# Reading a Polar Patch on a Thioesterase Surface: A Three-Helix Minibinder

The target is a thioesterase domain-containing protein from Bacteroidales; thioesterases cleave thioester bonds. The binder is a minibinder of 73 residues.

Target sequence: MNIDREKKIIDGRDGLSKTLGMEFLSTPEPDTCMARMHVDGRNTQPFGFLSGGASLALAENLAGVGSLALCPDRLAVGINVSGSHVQAVREGDTVTALARLQYKGHTLHQWLVDIRNSRGDLISTVHVTNYVLPAKGKSGAQKTTEDKDNSERKDAE

Starting binder sequence: MTREQAIELIELAYEQLRGAVRQRKNPEGKSEQELIDLDEEMNEVMAVIMFLAKKYGLDEDATRKVISDILNS

Predicted starting complex, target first:
Amino acid sequence: MNIDREKKIIDGRDGLSKTLGMEFLSTPEPDTCMARMHVDGRNTQPFGFLSGGASLALAENLAGVGSLALCPDRLAVGINVSGSHVQAVREGDTVTALARLQYKGHTLHQWLVDIRNSRGDLISTVHVTNYVLPAKGKSGAQKTTEDKDNSERKDAE
Amino acid sequence: MTREQAIELIELAYEQLRGAVRQRKNPEGKSEQELIDLDEEMNEVMAVIMFLAKKYGLDEDATRKVISDILNS
């Protein structure tokens, strides 16, 4: 999916993705997105291996980008992140996360995120559940004359 | 996410459920697919509420009662 808009939003804000050095990447598939992260002292545990918590953060942030790209007028909030770490990664390597959409509900998204080292070896598998909130200002009469009536009320004041 | 943030998110989810219930109780002029979509949305929102309540140690029986009151409103 194209995530260039979401990259601009992230690049314009401080946050965990910047602090840990995540780079978000568009993919040709409509239901996937990608991120890379260099393994260094900001995302490693004391013994010089990629922290399992940093891997979970990478997956959660990437799935958040994916849900925002699918629903650009709505807010997506991660409500669950569950992962299995199957291989250690030393400082100096770069990991790549690929998020695949598993369930696109009306208000829930479920993503499967596989994280691989520079050799392509699987290092983690993470499931992410996002709650996708309704669009701001939505009511029972969606995208109707109510939006125009609200504008006219503001003018009357 | 903090427990306070989860409570705020549950409050947003309650408002979403109230909106969906109001639409579901006014089925006149809605297609069969729109009604299915509303029912699926309602089920998903209720799942979000109960998941957050359980995860953050909120009173699940009180939460179910609020959901029930919304469904019967």

The site on the target combines strands and loops. Strand residues V77, G78, I79, N80, Y103, L108, Y131 and V132 supply much of the greasy and aromatic surface. Loop residues R74, G105, H106, T107, L133, P134 and Q142 add polar groups and edges.

The starting binder meets this site with two helices. On helix 1, L9 contacts the target's V77, Y131 and L133, L12 contacts L133, A13 lies against Y131, and Q16 reaches T107, Y131 and P134. On helix 2, D37 and E40 face H106, E44 sits among Y103, G105, H106, T107 and L108, and V45 touches T107. Further along, V48, F51, L52 and K55 gather around I79.

Structures and binding changes alike are computed, not measured: each verdict reflects how a structure prediction model rates that variant's interface. In what follows, "the parent" is the best design so far, and each new design is compared with it.

## D37N

Introduced into the binder, D37N gives a predicted affinity that is compromised, and the starting design remains the parent. D37, on helix 2, packs against the target's H106. N37 keeps that contact, adds a hydrogen bond to H106 and also touches T144, while L12 on helix 1 loses its contact with L133. The new hydrogen bond does not bring a better prediction. One plausible reason is that asparagine lacks the negative charge that aspartate places beside the histidine.

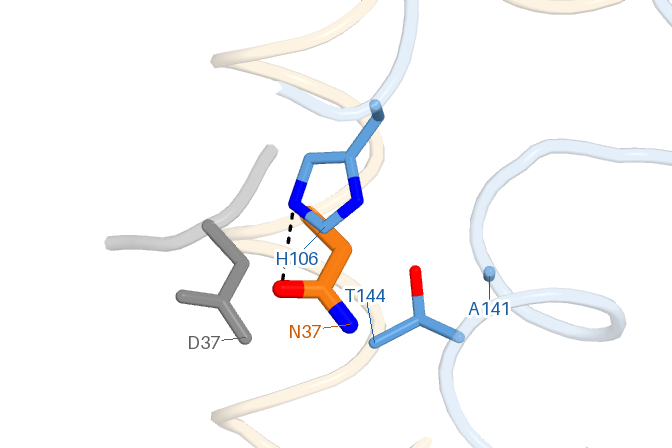
Close-up of D37N near the target's H106, A141 and T144, with the old side chain in gray, the new one in orange and the target's residues in blue. Each close-up shows one of several predicted models, with close polar atoms joined by dashes; only those that persist from model to model count as bonds in the text.

## Q23K

Assuming the binder acquires Q23K, the complex with the target is predicted to be about as stable as before, and the parent is kept. Q23, on helix 1, has no lasting contact with the target. K23 only grazes S139 and Q142, and elsewhere E44 loses its packing on Y103. A residue this loosely engaged probably has little influence, whether its side chain is neutral or positively charged.

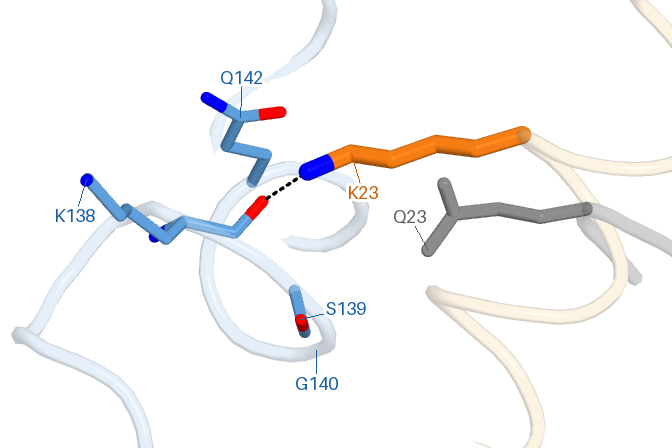
Close-up of Q23K near the target's K138, S139, G140 and Q142.

## Q16I

With Q16I, the predicted affinity of the binder for the target falls a long way, so the parent stands. Q16, on helix 1, hydrogen-bonds to the target's T107 and Y131 and rests on P134. For I16 the model finds no placement it can trust, so the new contacts cannot be read. Isoleucine's side chain cannot form hydrogen bonds, which probably leaves the polar groups of T107 and Y131 without a partner here.

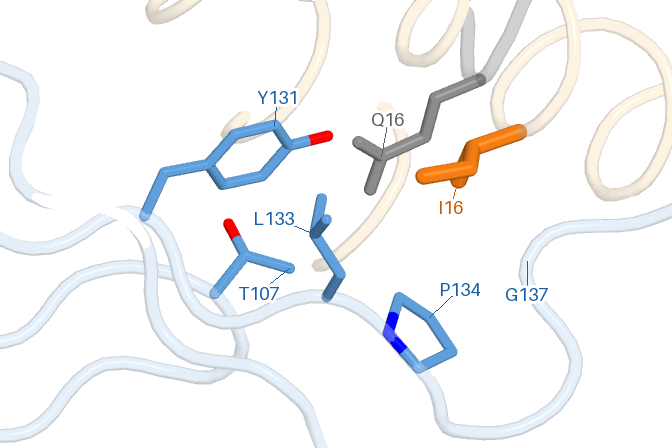
Close-up of Q16I near the target's T107, Y131, L133, P134 and G137.

## A13Y with L52V

The verdict on A13Y and L52V together is strongly reduced predicted binding, and the parent is unchanged. A13, on helix 1, lies against the target's Y131; L52, on helix 2, packs on I79. The variant yields no dependable arrangement at the interface. Tyrosine is far larger than alanine and may not fit against Y131, whereas valine is only a little smaller than leucine. Still, the two replacements arrive together, and this design cannot separate their effects.

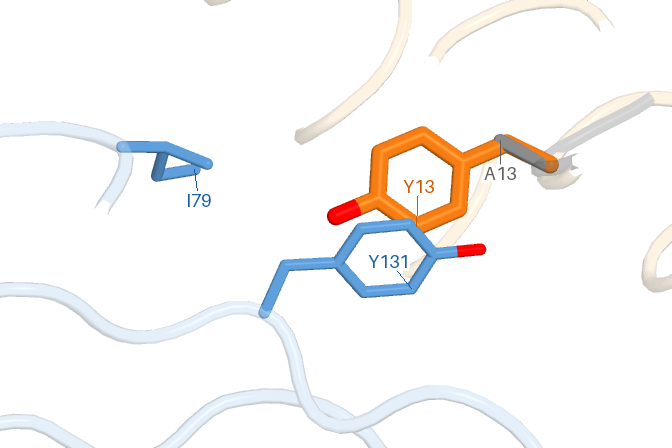
Close-up of A13Y near the target's I79 and Y131, with the variant laid onto the parent's pose.

## Q16K

Introduced into the binder, Q16K gives a predicted affinity that is severely compromised, and the parent holds its place. The position is again the one where Q16 hydrogen-bonds to T107 and Y131 and packs on P134. The model is unsure where the lysine variant sits, so its contacts remain unknown. Lysine is polar, unlike isoleucine, but its longer chain ends in a positive charge, which may be poorly suited to this spot.

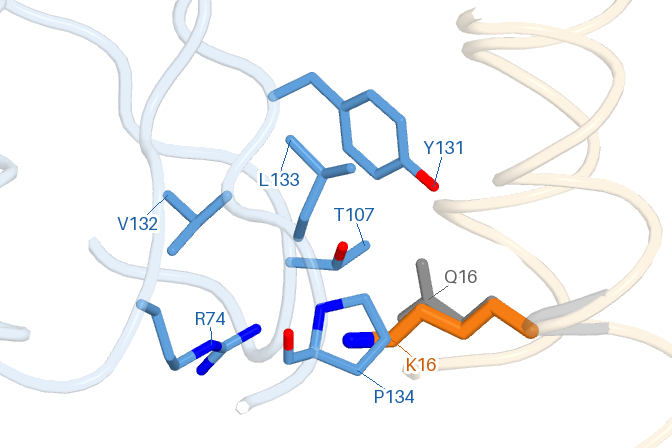
Close-up of Q16K near the target's R74, T107, Y131, V132, L133 and P134, with the variant laid onto the parent's pose.

## E41Q with E44K

Assuming the binder acquires E41Q and E44K, the complex with the target is predicted to be far less stable, and the parent is retained. Both positions lie on helix 2. E41 only brushes H106 and T107, but E44 is deeply involved: its side chain hydrogen-bonds to Y103 and to the backbone of H106, T107 and L108, and it packs along the same stretch. No reliable pose emerges for the variant. Reversing the charge at 44 is a likely source of trouble, though E41Q may contribute.

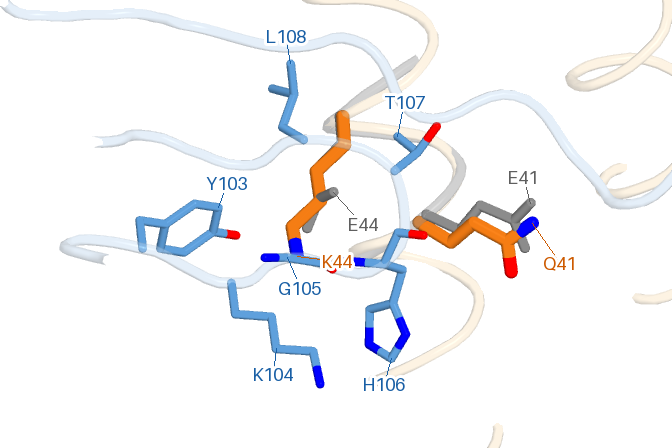
Close-up of E41Q and E44K near the target's Y103, K104, G105, H106, T107 and L108, with the variant laid onto the parent's pose.

## L9M with E44I

With L9M and E44I, the predicted affinity of the binder for the target falls sharply, and the parent carries on. L9, on helix 1, packs on V77, Y131 and L133, while E44 holds its hydrogen bonds to Y103 and the backbone of H106, T107 and L108. The variant's interface cannot be placed with confidence. Methionine remains greasy, but isoleucine can replace none of the glutamate side chain's hydrogen bonds. That makes E44I the likelier cause, without proving it.

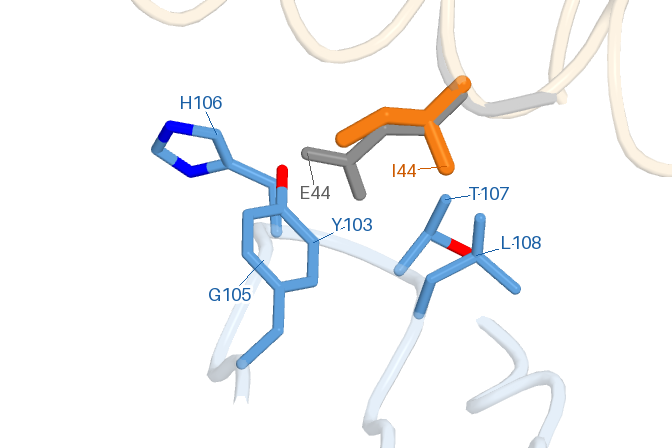
Close-up of E44I, from the design that also carries L9M, near the target's Y103, G105, H106, T107 and L108, with the variant laid onto the parent's pose.

## E44L with F51Q

The verdict on E44L and F51Q together is much reduced predicted binding, and the parent does not change. E44 again brings its hydrogen bonds to Y103 and the backbone of residues 106 to 108, and F51, further along helix 2, packs on I79 and N80. The model cannot settle the variant's pose. The pair swaps polarity the wrong way round, it seems: a greasy side chain where hydrogen bonds were made, and a polar one where an aromatic ring met I79. Which matters more is left open.

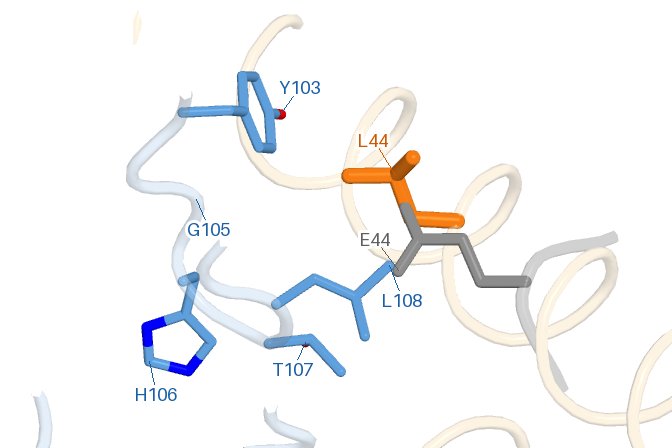
Close-up of E44L near the target's Y103, G105, H106, T107 and L108.

## Q16H with V66E

Introduced into the binder, Q16H and V66E together give a predicted affinity that is improved, and this design becomes the new parent. H16 keeps the hydrogen bond to Y131 and the packing on P134, gives up the hydrogen bond to T107, and now packs on Y131 as well. V66, on helix 3, has no steady contact with the target, and neither does E66. The whole pose shifts: E41 gains packing on H106, while E40 loses its packing there and E44 loses its packing on Y103. Histidine offers both a polar group and a flat aromatic ring, which may suit Y131, but the gain belongs to the pair.

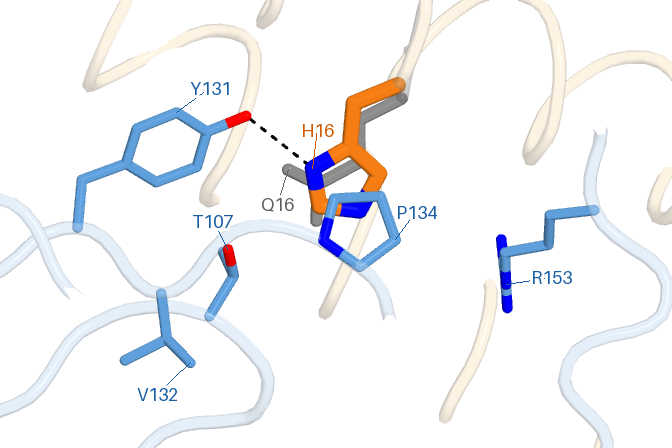
Close-up of Q16H near the target's T107, Y131, V132, P134 and R153.

## A20L

Assuming the binder acquires A20L, the complex with the target is predicted to be more stable, so the parent now carries L20 alongside H16 and E66. Position 20, on helix 1, has no steady target contact before or after the replacement. The pose shifts again, and E41 adds packing on T107 to its packing on H106. That is a small change, and the contacts do not really explain the gain. Leucine's extra greasy bulk may act indirectly, through the binder itself.

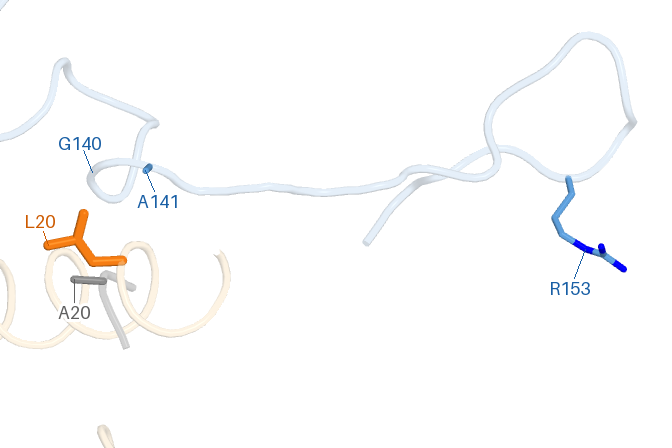
Close-up of A20L near the target's G140, A141 and R153.

## Q23K with T63I

With Q23K and T63I, the predicted affinity of the binder for the target stays about where it was, and the parent is not replaced. Q23 now grazes Q142, and K23 loses even that; position 63, on helix 3, touches nothing on the target with either residue. Elsewhere H16 gains L133, V45 gains T107, and E41 trades its packing on T107 for a salt bridge with R74. E44 loses its hydrogen bond to Y103 and its packing on L108. These gains and losses may roughly cancel.

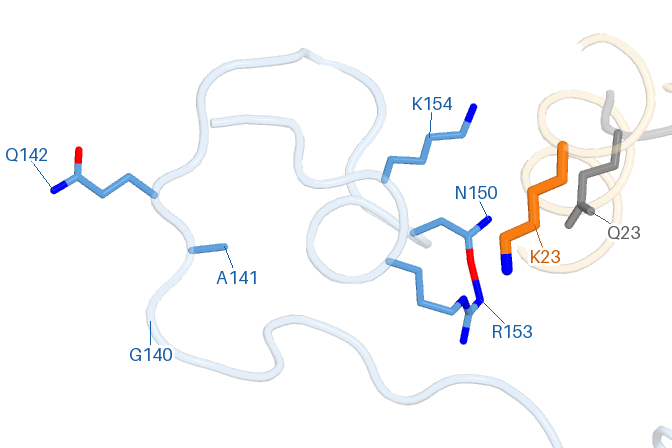
Close-up of Q23K near the target's G140, A141, Q142, N150, R153 and K154.

## H16E with Q23K

The verdict on H16E and Q23K together is heavily reduced predicted binding, and the parent stays in place. H16 hydrogen-bonds to Y131 and packs on Y131 and P134; E16 keeps only P134. K23 has no steady contact, and E44 exchanges its packing on T107 for a hydrogen bond to the same residue. Glutamate brings a negative charge and no aromatic ring, a probable reason for losing Y131. Since Q23K changes little in the designs above, suspicion falls on H16E, though the pair is not separated here.

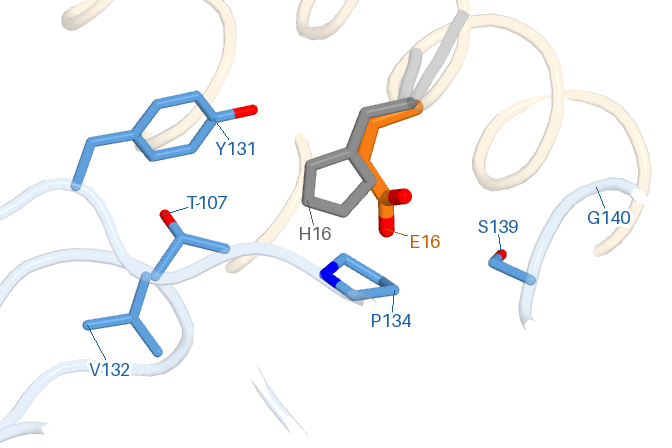
Close-up of H16E near the target's T107, Y131, V132, P134, S139 and G140.

## G19M with L52W

Introduced into the binder, G19M and L52W together give a predicted affinity that is badly compromised, and the parent is kept. M19, on helix 1, gains packing on P134 where G19 touched nothing, and W52 still packs on I79 as L52 did. Yet the pose shifts: L9 loses Y131, E41 swaps T107 for a salt bridge with R74, and E44 loses its hydrogen bond to Y103. Two much larger side chains may push the helices out of register with the site; the contribution of each is unknown.

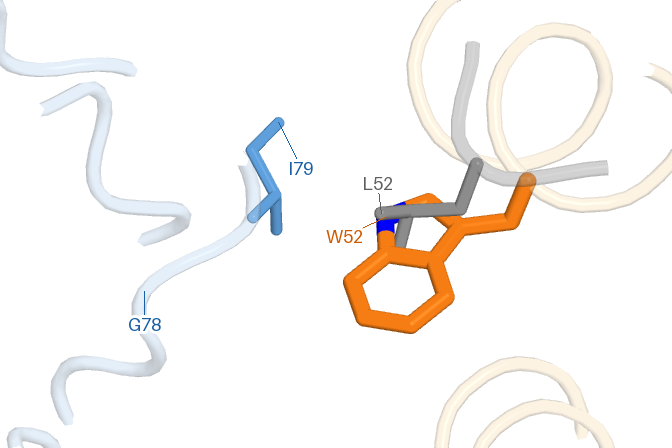
Close-up of L52W near the target's G78 and I79.

## A13W

Assuming the binder acquires A13W, the complex with the target is predicted to be far less stable, and the parent remains. A13 lies against Y131, as it does in the starting design. With W13 the model reaches no firm view of the interface. This is a single replacement, so the predicted drop belongs to it, and the likely reason is size: tryptophan is much bulkier than the alanine that fits here.

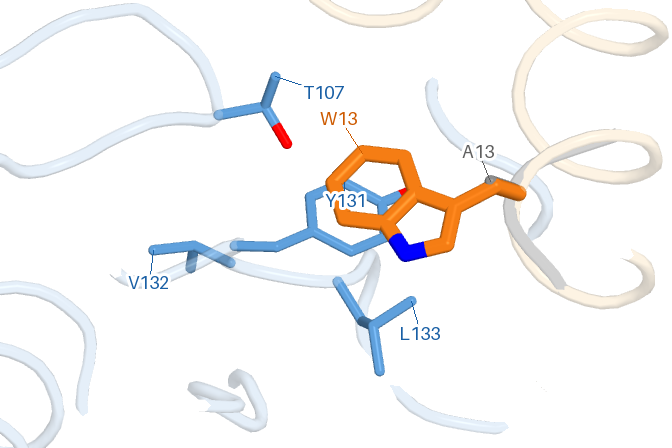
Close-up of A13W near the target's T107, Y131, V132 and L133, with the variant laid onto the parent's pose.

## H16F

With H16F, the predicted affinity of the binder for the target falls steeply, and the parent keeps H16. That histidine hydrogen-bonds to Y131 and packs on Y131 and P134. Phenylalanine retains an aromatic ring but cannot hydrogen-bond through its side chain, and its placement is not predicted with any certainty. An aromatic ring alone, it appears, is not enough at this position.

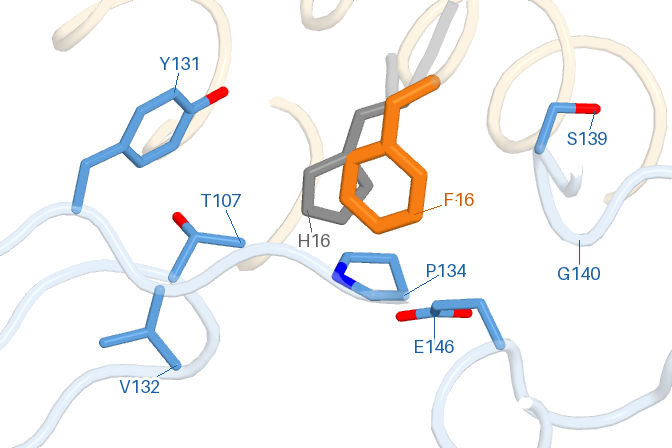
Close-up of H16F near the target's T107, Y131, V132, P134, S139, G140 and E146.

## E41D

The verdict on E41D is markedly reduced predicted binding, and the parent is unaltered. E41 packs on H106 and T107; D41 keeps both contacts and adds a hydrogen bond to H106. Around it, E44 gains a hydrogen bond to T107 and V45 packs on T107, but L12 loses L133, E40 loses its hydrogen bond to H106, and E44 no longer packs on H106. The charge is the same, so the shorter side chain is the probable culprit, though these mixed changes do not account for so large a drop.

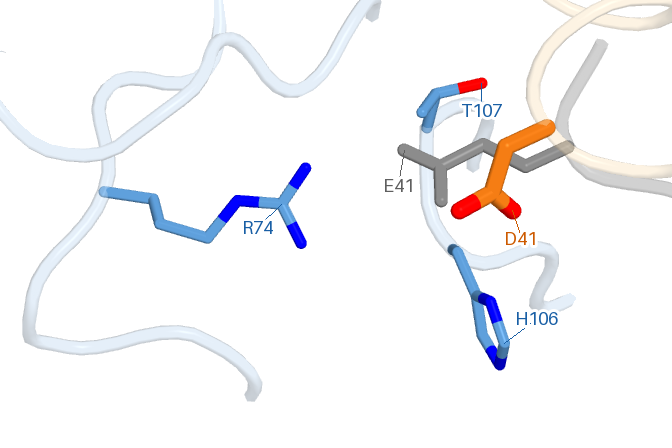
Close-up of E41D near the target's R74, H106 and T107.

## E44K

Introduced into the binder, E44K gives a predicted affinity that is severely compromised, and the parent stands. E44's side chain hydrogen-bonds to Y103 and to the backbone of H106, T107 and L108, with packing from G105 to L108. K44 retains only packing on T107. Nearby, D37 loses H106, E40 loses its hydrogen bond to H106, and E41 exchanges packing on T107 for a hydrogen bond. Here the replacement is alone, and reversing the charge is the likely reason that the network disappears.

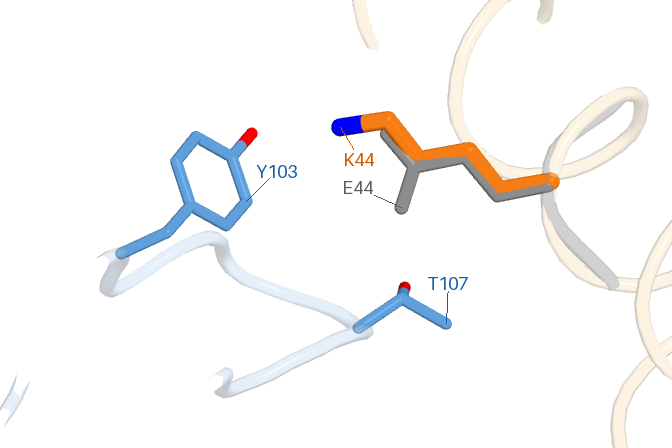
Close-up of E44K near the target's Y103 and T107, with the parent binder laid onto the variant's pose.

## L12N with E44L

Assuming the binder acquires L12N and E44L, the complex with the target is predicted to be much less stable, and the parent is not displaced. L12, on helix 1, packs on L133, and E44 holds the hydrogen bonds just described. The variant has no pose clear enough to interpret. Asparagine is a polar partner for a greasy leucine, and leucine cannot hydrogen-bond through its side chain, so either replacement could do harm.

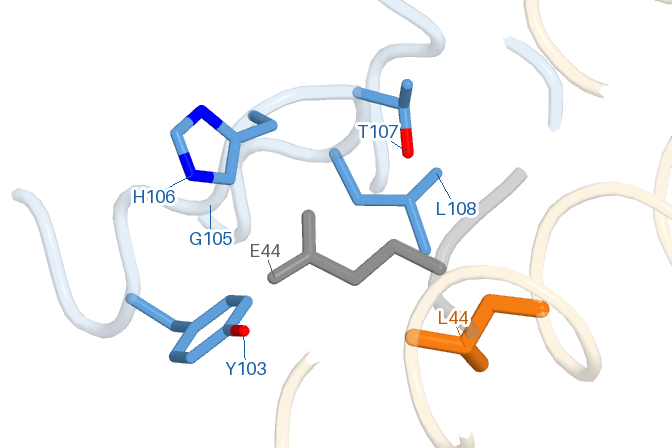
Close-up of E44L near the target's Y103, G105, H106, T107 and L108.

## The Resulting Design

The best design overall is the starting binder with Q16H, V66E and A20L. It is predicted to bind better than the starting design, and its modelled interface is confident.

Final binder sequence: MTREQAIELIELAYEHLRGLVRQRKNPEGKSEQELIDLDEEMNEVMAVIMFLAKKYGLDEDATRKEISDILNS

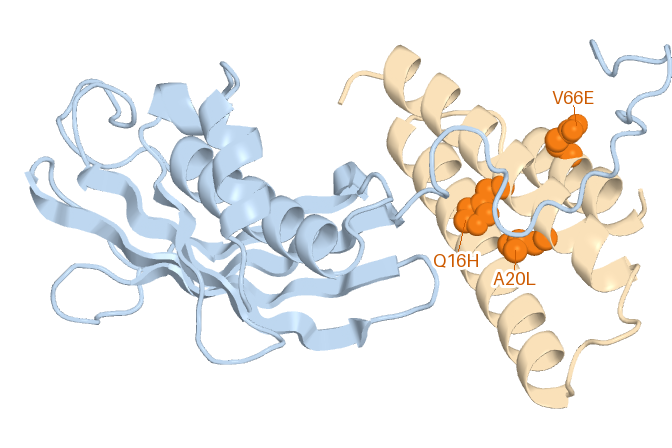
The whole complex, target in pale blue and binder in pale orange, with the side chains that differ from the start, H16, L20 and E66, as orange spheres.

## What This Target Wants from a Binder

The predictions favor a glutamate at position 44, facing Y103 and the backbone of H106, T107 and L108. Lysine alone is predicted to cost a great deal there, and isoleucine and leucine appear only in pairs that also fare badly. Nearby, they favor keeping glutamate at 41, where even aspartate does poorly, and aspartate at 37, where asparagine is worse.

Position 16 faces Y131 and P134 and seems to need a side chain that can hydrogen-bond without carrying a full charge. Glutamine serves, and histidine appears in the better design, though it arrives with V66E. Isoleucine, lysine and phenylalanine all do far worse, as does glutamate when paired with Q23K.

Position 13 is best left small beside Y131: tryptophan alone is strongly disfavored, and tyrosine fails in a pair. Greasy residues at 9, 12, 51 and 52 match V77, I79, Y131 and L133, but their replacements are tested only in combination, so the case for each rests mainly on its contacts.

Away from the interface, position 23 tolerates lysine, while leucine at 20 helps without touching the target. The predictions therefore favor protecting the polar network around H106 first, avoiding bulk at 13 and charge at 16, and looking for gains at positions beyond direct contact too.